The starting design was a 77-residue minibinder with three helices, modelled against the endoribonuclease YbeY from Mycoplasmatota. It laid its first helix across the target's strands, with one end reaching a helical patch beside them.

The target sequence: MKAKINFLNQSRIKFKYLKLFRKIFKLLVEKEQITGEISLDLMLITQRKAQKLAIKFKNINYIPDVLSFPSNLIIAKKNFRLHFLGEIFMTPAKIIKQANEYGHSEEREFSYLFVHSIYHLLGFDHQDEKTNKLMDEKVENILINLGINR

The starting binder: DNVIYLRAFSLIRYTLVIIKVYAKHGDLTGEQTRAFVQKVKDIIAGTKNGSDNDYEQAIEQLIELIEEIEEVADEND

Predicted structure:
């Protein structure tokens, strides 16, 4: 089993949490019993770029903290499986501001959004209160296991 | 600033990985491998002007190409 993050930072903000994000992804893959190779692209972008993506692809007219685009490209062969989840775009300037406003550490805010985005790429629905609650429980379980508390 | 390029770049990389994996496992012939790589190169060349529309077309073309690669690899299986 192999979990890979393809990372690109175009945000002008130094990112401190990539090693933690690799641990998060590995733990999540183990907890969800995912086999084979699985990967995602993680891209950090400016608020301006995030707004442009949100308008163009989501019809959202505000600066998002995170955007995710599922691809779910799967190659399955006898002794090989590769799953490309898709892309996660994070807006560090927005996330840092949100962490301060909520009284959360940066580590906590980034990690929560990252785990939540991975579950979204995996196809977990959170459209109603029941599925939203289950999603939140899955996210908190990962964070608790890594000692990332509120 | 062309943010759509980032999505196209992701798909280009994954298309090349897919071609490499299928070739390594014998699901594509050498000739088929070279033809698919050339199609990726042609799609990249179509983005020379760097417009958002060029990258949107490249994304669509890459998704279609991946489907074609999967079909050919399945037939050779």
């Amino acid at each position: 089993m192999k979990a890979k993050i393809n990372f690109l930072n175009q945000s002008r903000i130094k990112f401190k949490y990539l090693k933690l994000f690799r641990k998060i992804f590995k733990l999540l893959v183990e907890k969800e019993q995912i086999t084979g190779e699985i990967s995602l692209d993680l891209m950090l972008i400016t608020q301006r770029k995030a707004q442009k993506l949100a308008i163009k692809f989501k019809n959202i007219n505000y600066i998002p903290d995170v955007l995710s685009f599922p691809s779910n490209l799967i190659i399955a062969k006898k002794n090989f499986r590769l799953h490309f989840l898709g892309e996660i775009f994070m807006t560090p300037a927005k996330i840092i501001k949100q962490a301060n406003e909520y009284g959360h550490s940066e580590e906590r805010e980034f990690s929560y959004l990252f785990v939540h985005s991975i579950y979204h790429l995996l196809g977990f629905d959170h459209q109603d209160e029941k599925t939203n609650k289950l999603m939140d429980e899955k996210v908190e379980n990962i964070l608790i296991n890594l000692g990332i508390n509120r | 600033d062309n943010v759509i390029y980032l999505r196209a770049f992701s798909l280009i990389r994954y298309t090349l990985v897919i071609i490499k994996v299928y070739a390594k496992h014998g699901d594509l012939t050498g000739e088929q491998t070279r033809a698919f790589v050339q199609k990726v190169k042609d799609i990249i060349a179509g983005t020379k002007n760097g417009s958002d529309n060029d990258y949107e077309q490249a994304i669509e073309q890459l998704i279609e190409l991946i489907e074609e690669i999967e079909e050919v690899a399945d037939e050779n299986d």

Near the binder's N terminus, V3 and I4 leaned on the target's helical residues, including L53 and F57. Further along, binder L6 and R7 met target F89, while binder R7, S10 and R13 faced the target's acidic pair, D41 and E87. The far end of the helix covered target I75, F80 and F84. Every structure and outcome here was computed, and none was confirmed by experiment.

The first round made the binder changes S10K/L11N. The serine had hydrogen-bonded to target D41 and E87, and the leucine had grazed target L73. Binding was predicted to weaken greatly, and the variant could not be placed reliably. Lysine might seem a natural partner for acids, but it may have been too long for this spot, or asparagine may have unsettled the helix.

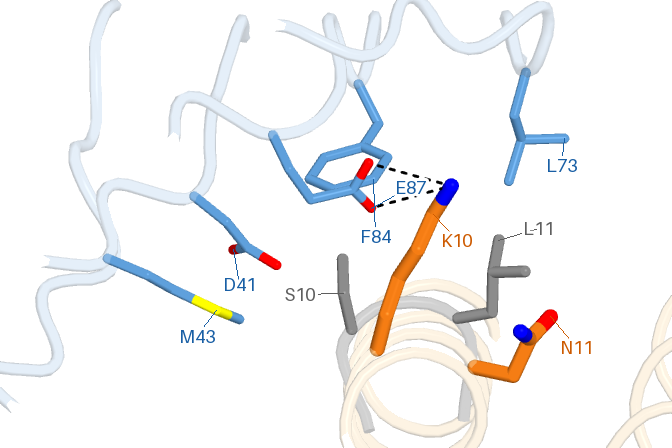
S10K/L11N near target D41, L73 and E87, with old side chains in gray, new ones in orange and target residues in blue. These views use one predicted model apiece and draw its polar contacts as dashes; a bond that most other predictions lack is treated as absent in the text.

Round two tried L6I/D27L on the starting design, where L6 rested on target M43 and F89 and the loop residue D27 just reached target K77. The pair underperformed in silico and gave no trustworthy binding arrangement. Isoleucine branches close to the backbone and may have fitted less well, although the lost negative charge could also have mattered.

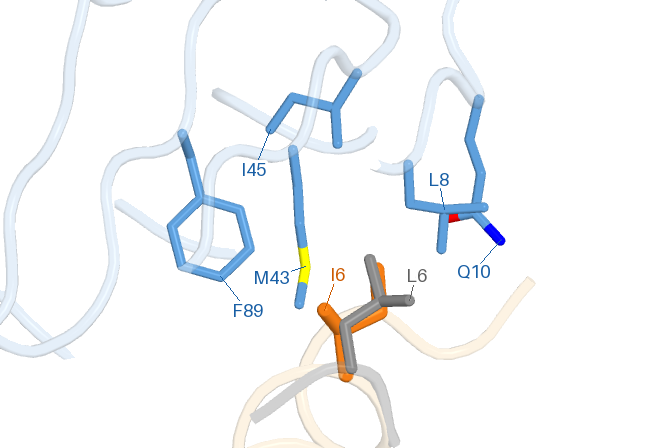
L6I among target M43, I45 and F89.

In round three, S10M/D27G replaced the serine that bonded to the target's acidic pair and the aspartate near target K77. This was predicted to be damaging, and the binder's position was again uncertain. Both replacements for S10 were long and lacked its hydroxyl, suggesting a preference for a small polar residue, though neither was tested alone.

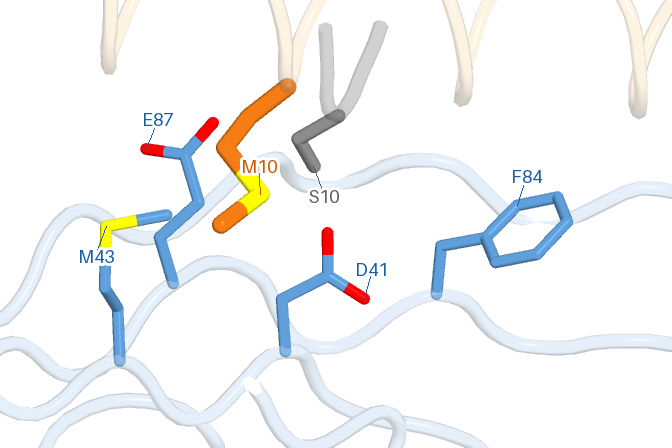
S10M beside target D41, M43 and E87.

Round four brought R13W/D77L. The arginine had lain against target N6 and formed a salt bridge with target D41, while the terminal aspartate had brushed target K77. Predicted binding weakened sharply, leaving no dependable structure to inspect. A bulky ring may have been hard to accommodate on that polar surface.

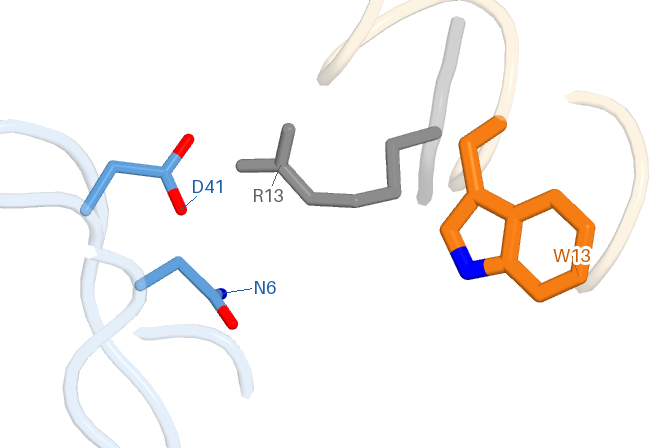
R13W next to target N6 and D41.

With the start still the running best, round five made E56D/E70Q in the third helix. Binder E56 had paired with target K56, and E70 had skimmed target I74 and I75. The variant outperformed the start in silico and became the running best. The shorter aspartate kept the salt bridge, and the glutamine lightly touched target I74. Such similar contacts did not explain the gain.

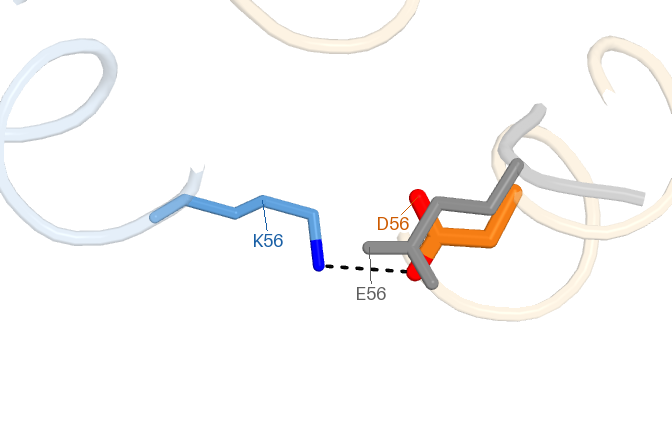
E56D with target K56.

Round six added Y14R/V21A, at positions that had rested on target F84 and F80, respectively. These changes were predicted to strengthen binding greatly, and both were carried forward. The arginine stayed against target F84 and formed salt bridges with D41 and E87. The alanine still touched target F80, which binder Y22 now reached too. Arginine plausibly suited this site because its hydrocarbon stem could cover a ring while its charged tip met the acids, but the smaller residue at 21 may have shared the credit.

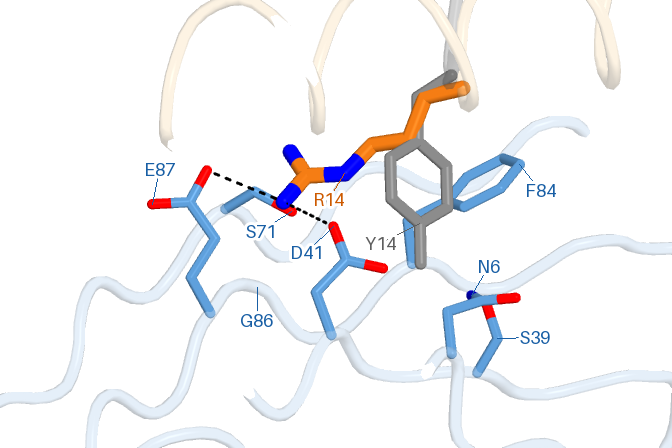
Y14R among target D41, F84 and E87.

Y5F/Y22L followed in round seven. Binder Y5 had hydrogen-bonded to target Q10, and Y22 had covered target I75, K77 and F80. The pair was predicted to be tolerated, without benefit, so the running best stood. Phenylalanine made no lasting contact, and leucine kept target K77 and F80 but lost I75. Apparently neither tyrosine was essential.

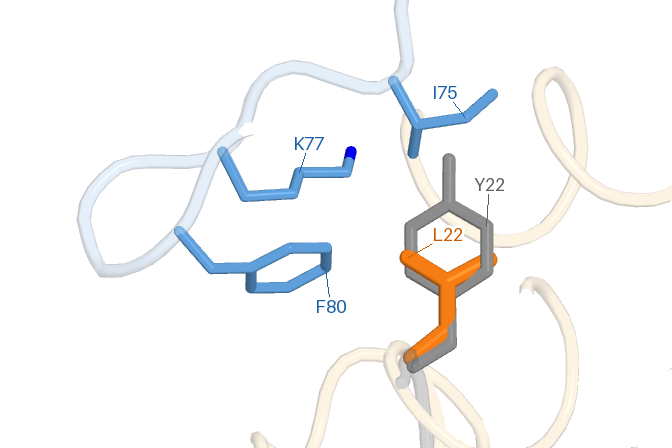
Y22L near target I75, K77 and F80.

Round eight tested L11Y alone, replacing a leucine that by then had no consistent contact with the target. The change was predicted to be advantageous and joined the running best. The tyrosine only grazed target E87, and binder V3 lost its contact with target K52, so the interface offered no clear reason.

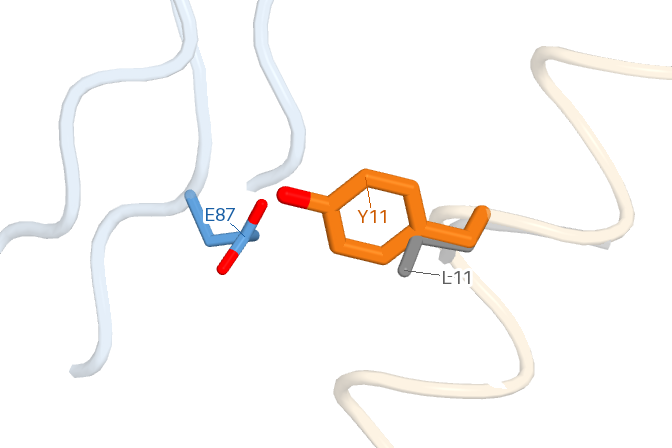
L11Y beside target E87.

In round nine, D27E lengthened a loop residue that now formed a salt bridge with target K77. Predicted binding hardly moved, and the aspartate stayed. Glutamate preserved the bridge and also lay against the lysine, suggesting that either acid could serve.

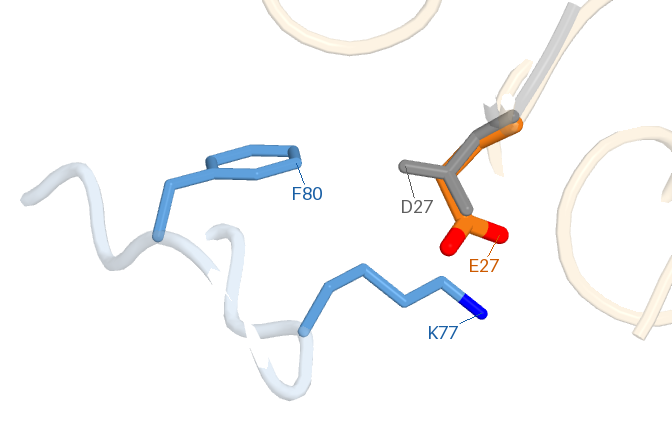
D27E with target K77 and F80.

Round ten made K20L, at a first-helix position with no regular partner on the target. It performed much like the running best in silico and was not kept. Leucine found no partner either, which probably explained why removing the charge mattered so little.

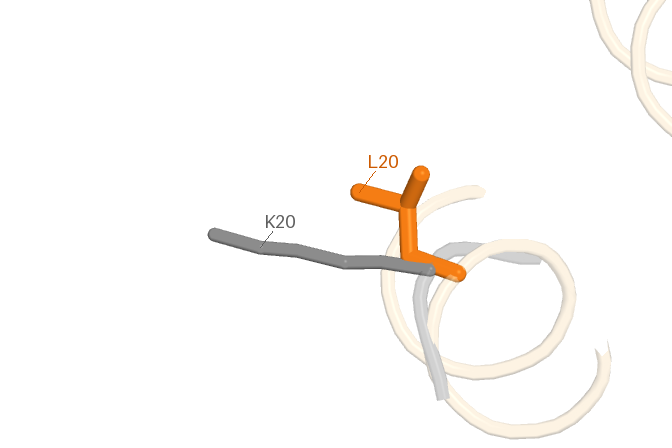
K20L, with no target residue near enough to be drawn.

Round eleven combined I4Y/R13F. The isoleucine had sat against target K56 and F57, and the arginine against target N6 and D41. The combination was predicted to weaken binding. Tyrosine kept the same neighbours, while phenylalanine touched target N6 but could not bridge to D41. The cost could have come from the lost charge or from fitting a rigid ring at either position.

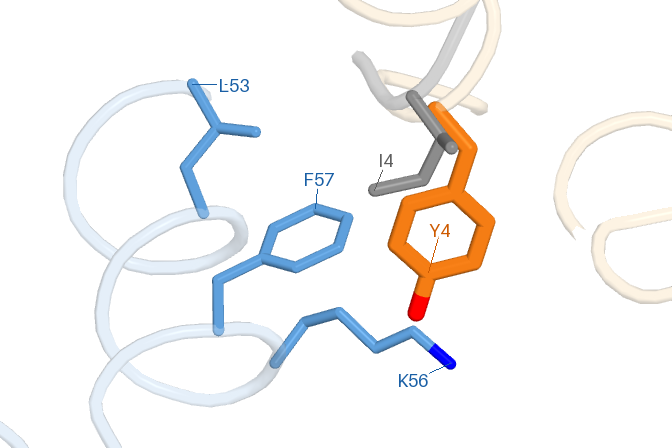
I4Y near target L53, K56 and F57.

In round twelve came L6Q/R7Y. Binder L6 had touched target F89, and R7 had lain against target F57, F69 and F89 while forming a salt bridge with E87. This variant underperformed the running best in silico. Glutamine met target L8, Q10 and M43 instead, and tyrosine touched target F57 and E87 without the ionic pairing. Neither reached target F89, so both aromatic packing and charge attraction had probably suffered.

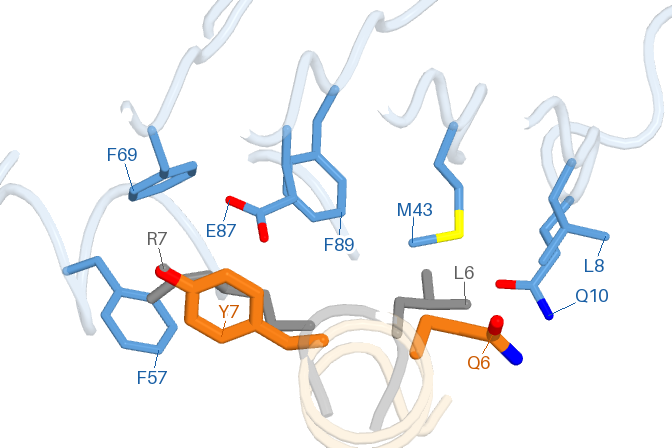
L6Q/R7Y among target M43, F57, E87 and F89.

Round thirteen introduced Y5A/Y11E, replacing the tyrosine bonded to target Q10 and the one at the edge of target E87. Together they were predicted to be tolerated, and the running best was unchanged. Alanine lost the hydrogen bond and glutamate sat near the like charge of target E87, but binder V3 and I4 gained contact with target K52, perhaps in compensation. Position 11 therefore did not seem to require a ring.

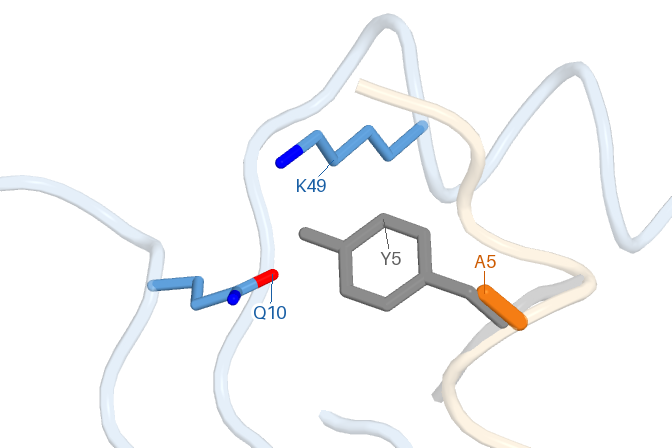
Y5A near target Q10 and K49.

Round fourteen used I4V/R13M, again altering the contact with target K56 and F57 and the one with target N6 and D41. The result was a draw in silico, and neither change was retained. Valine kept the isoleucine's partners, while methionine made no sustained contact. The salt bridge from position 13 thus looked dispensable, possibly because binder R14 now engaged target D41. That made ring bulk the likelier problem in round eleven.

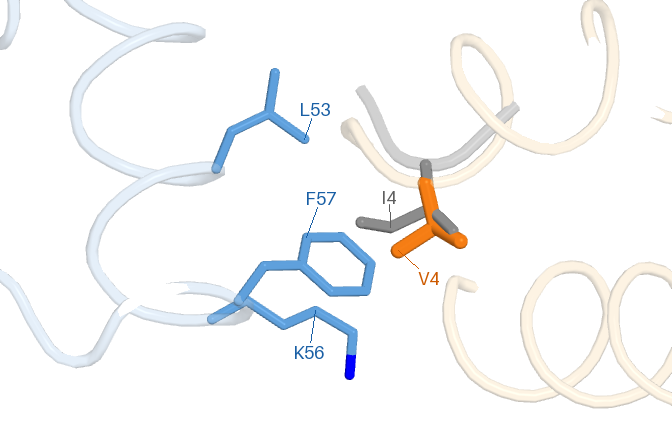
I4V beside target L53, K56 and F57.

Round fifteen made R7N/R14Y. Both arginines had paired with target E87, with R7 also lying against target F57, F69 and F89, and R14 meeting target D41 and F84. The changes were predicted to be severely damaging. The binder shifted, asparagine scarcely reached target E87, and tyrosine lay on target L73 and F84, hydrogen-bonding to the former's backbone. Binder I4 also left the helical patch. The arginines had probably helped hold the whole helix in register.

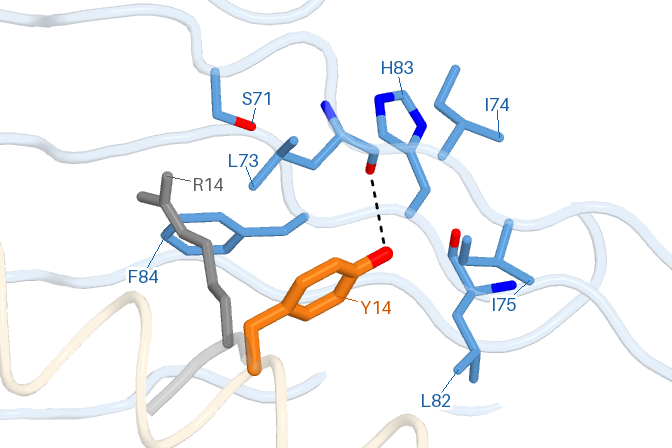
R14Y among target S71, L73 and F84.

In round sixteen, R7E alone reversed the charge of the residue lying between the target's phenylalanines and E87. It underperformed by a wide margin in silico. Glutamate found no stable contact, and the binder moved, pulling I4 away from target K56 and F57 and breaking the bond from S10 to target D41. This isolated the importance of position 7, where repulsion from target E87 likely compounded the loss of arginine's packing and salt bridge.

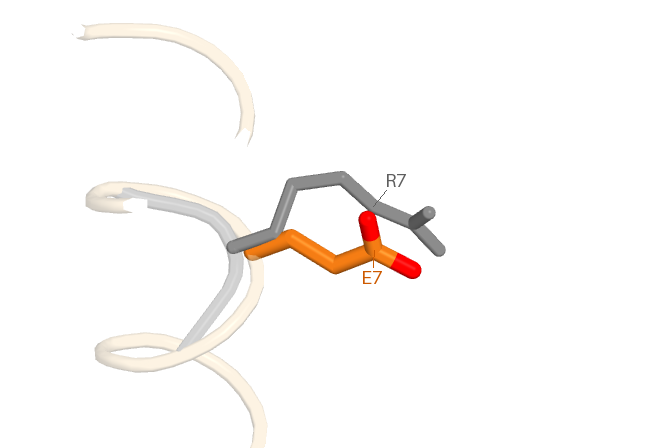
R7E in an overlay of the old and new binders, with no target residue drawn.

Round seventeen tried D1V/R7N, replacing that same arginine along with an aspartate that had a salt bridge to target K49 and a backbone hydrogen bond with target K52. Much weaker binding was predicted. Neither new residue held on to the target, and the displaced binder lost contacts at V3 and I4. Since asparagine is neutral, repulsion did not seem necessary for the shift, although D1V may have contributed.

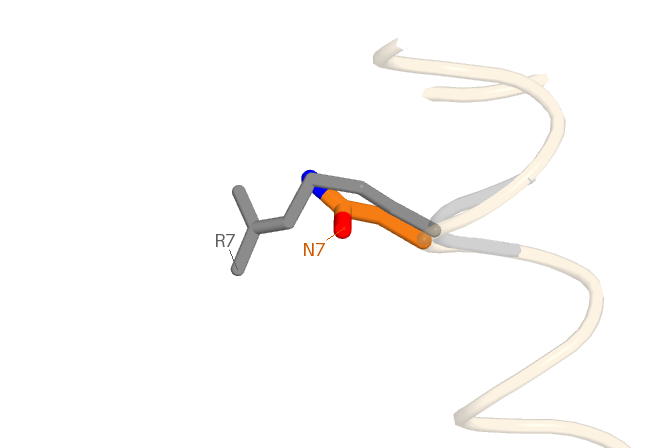
R7N with the old binder superimposed on the new, and no target residue drawn.

Round eighteen tested A21L/Q38E. The alanine had touched target F80, while Q38, on the binder's second helix, had no persistent target contact. The pair was predicted to weaken binding and was set aside. Leucine reached target L82 as well as F80, and glutamate stayed out of the interface. Extra contact had not helped, perhaps because leucine crowded this end of the helix, though the added charge could not be ruled out.

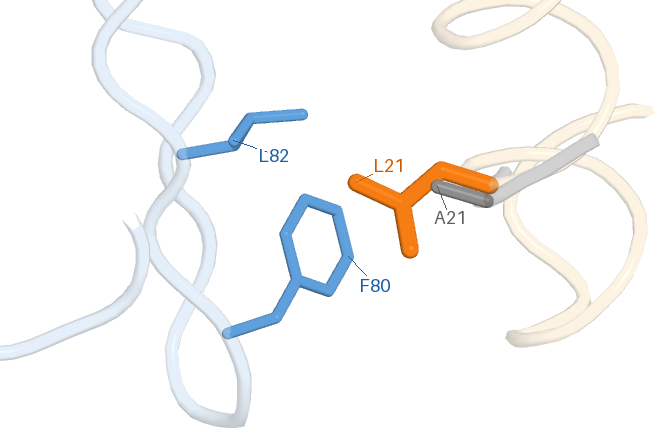
A21L next to target F80 and L82.

The best design overall was the one from round eight, carrying L11Y/Y14R/V21A/E56D/E70Q. It far outperformed the start in silico, and its interface was modelled with confidence.

Its sequence: DNVIYLRAFSYIRRTLVIIKAYAKHGDLTGEQTRAFVQKVKDIIAGTKNGSDNDYDQAIEQLIELIEEIQEVADEND

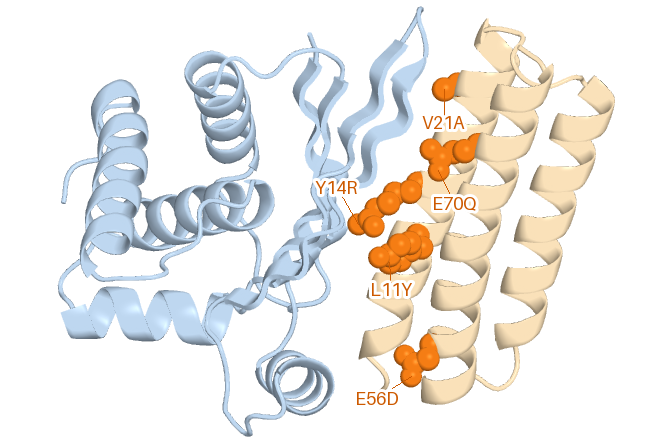
The whole final complex, with the target in pale blue, the binder in pale orange and side chains that differ from the start as orange spheres.

Taken together, the predictions favored a helix that met the target's acids and aromatic rings at once. The clearest preference was for arginine at binder position 7, against target F57, F69, F89 and E87. Paired changes also supported arginine at 14, across target D41, E87 and F84, and a small hydrogen-bonding residue at 10. More tentatively, they favored a modest aliphatic side chain at 4, leucine at 6 and alanine at 21. Tyrosine did better than leucine at 11, and binder acids faced target K49, K56 and K77 around the rim. Binder positions 5, 20 and 22 accepted the substitutions tried, and 13 accepted methionine. The predictions argued against long side chains at 10, rings at 4 or 13, bulk at 21 and, above all, giving up the arginine at 7.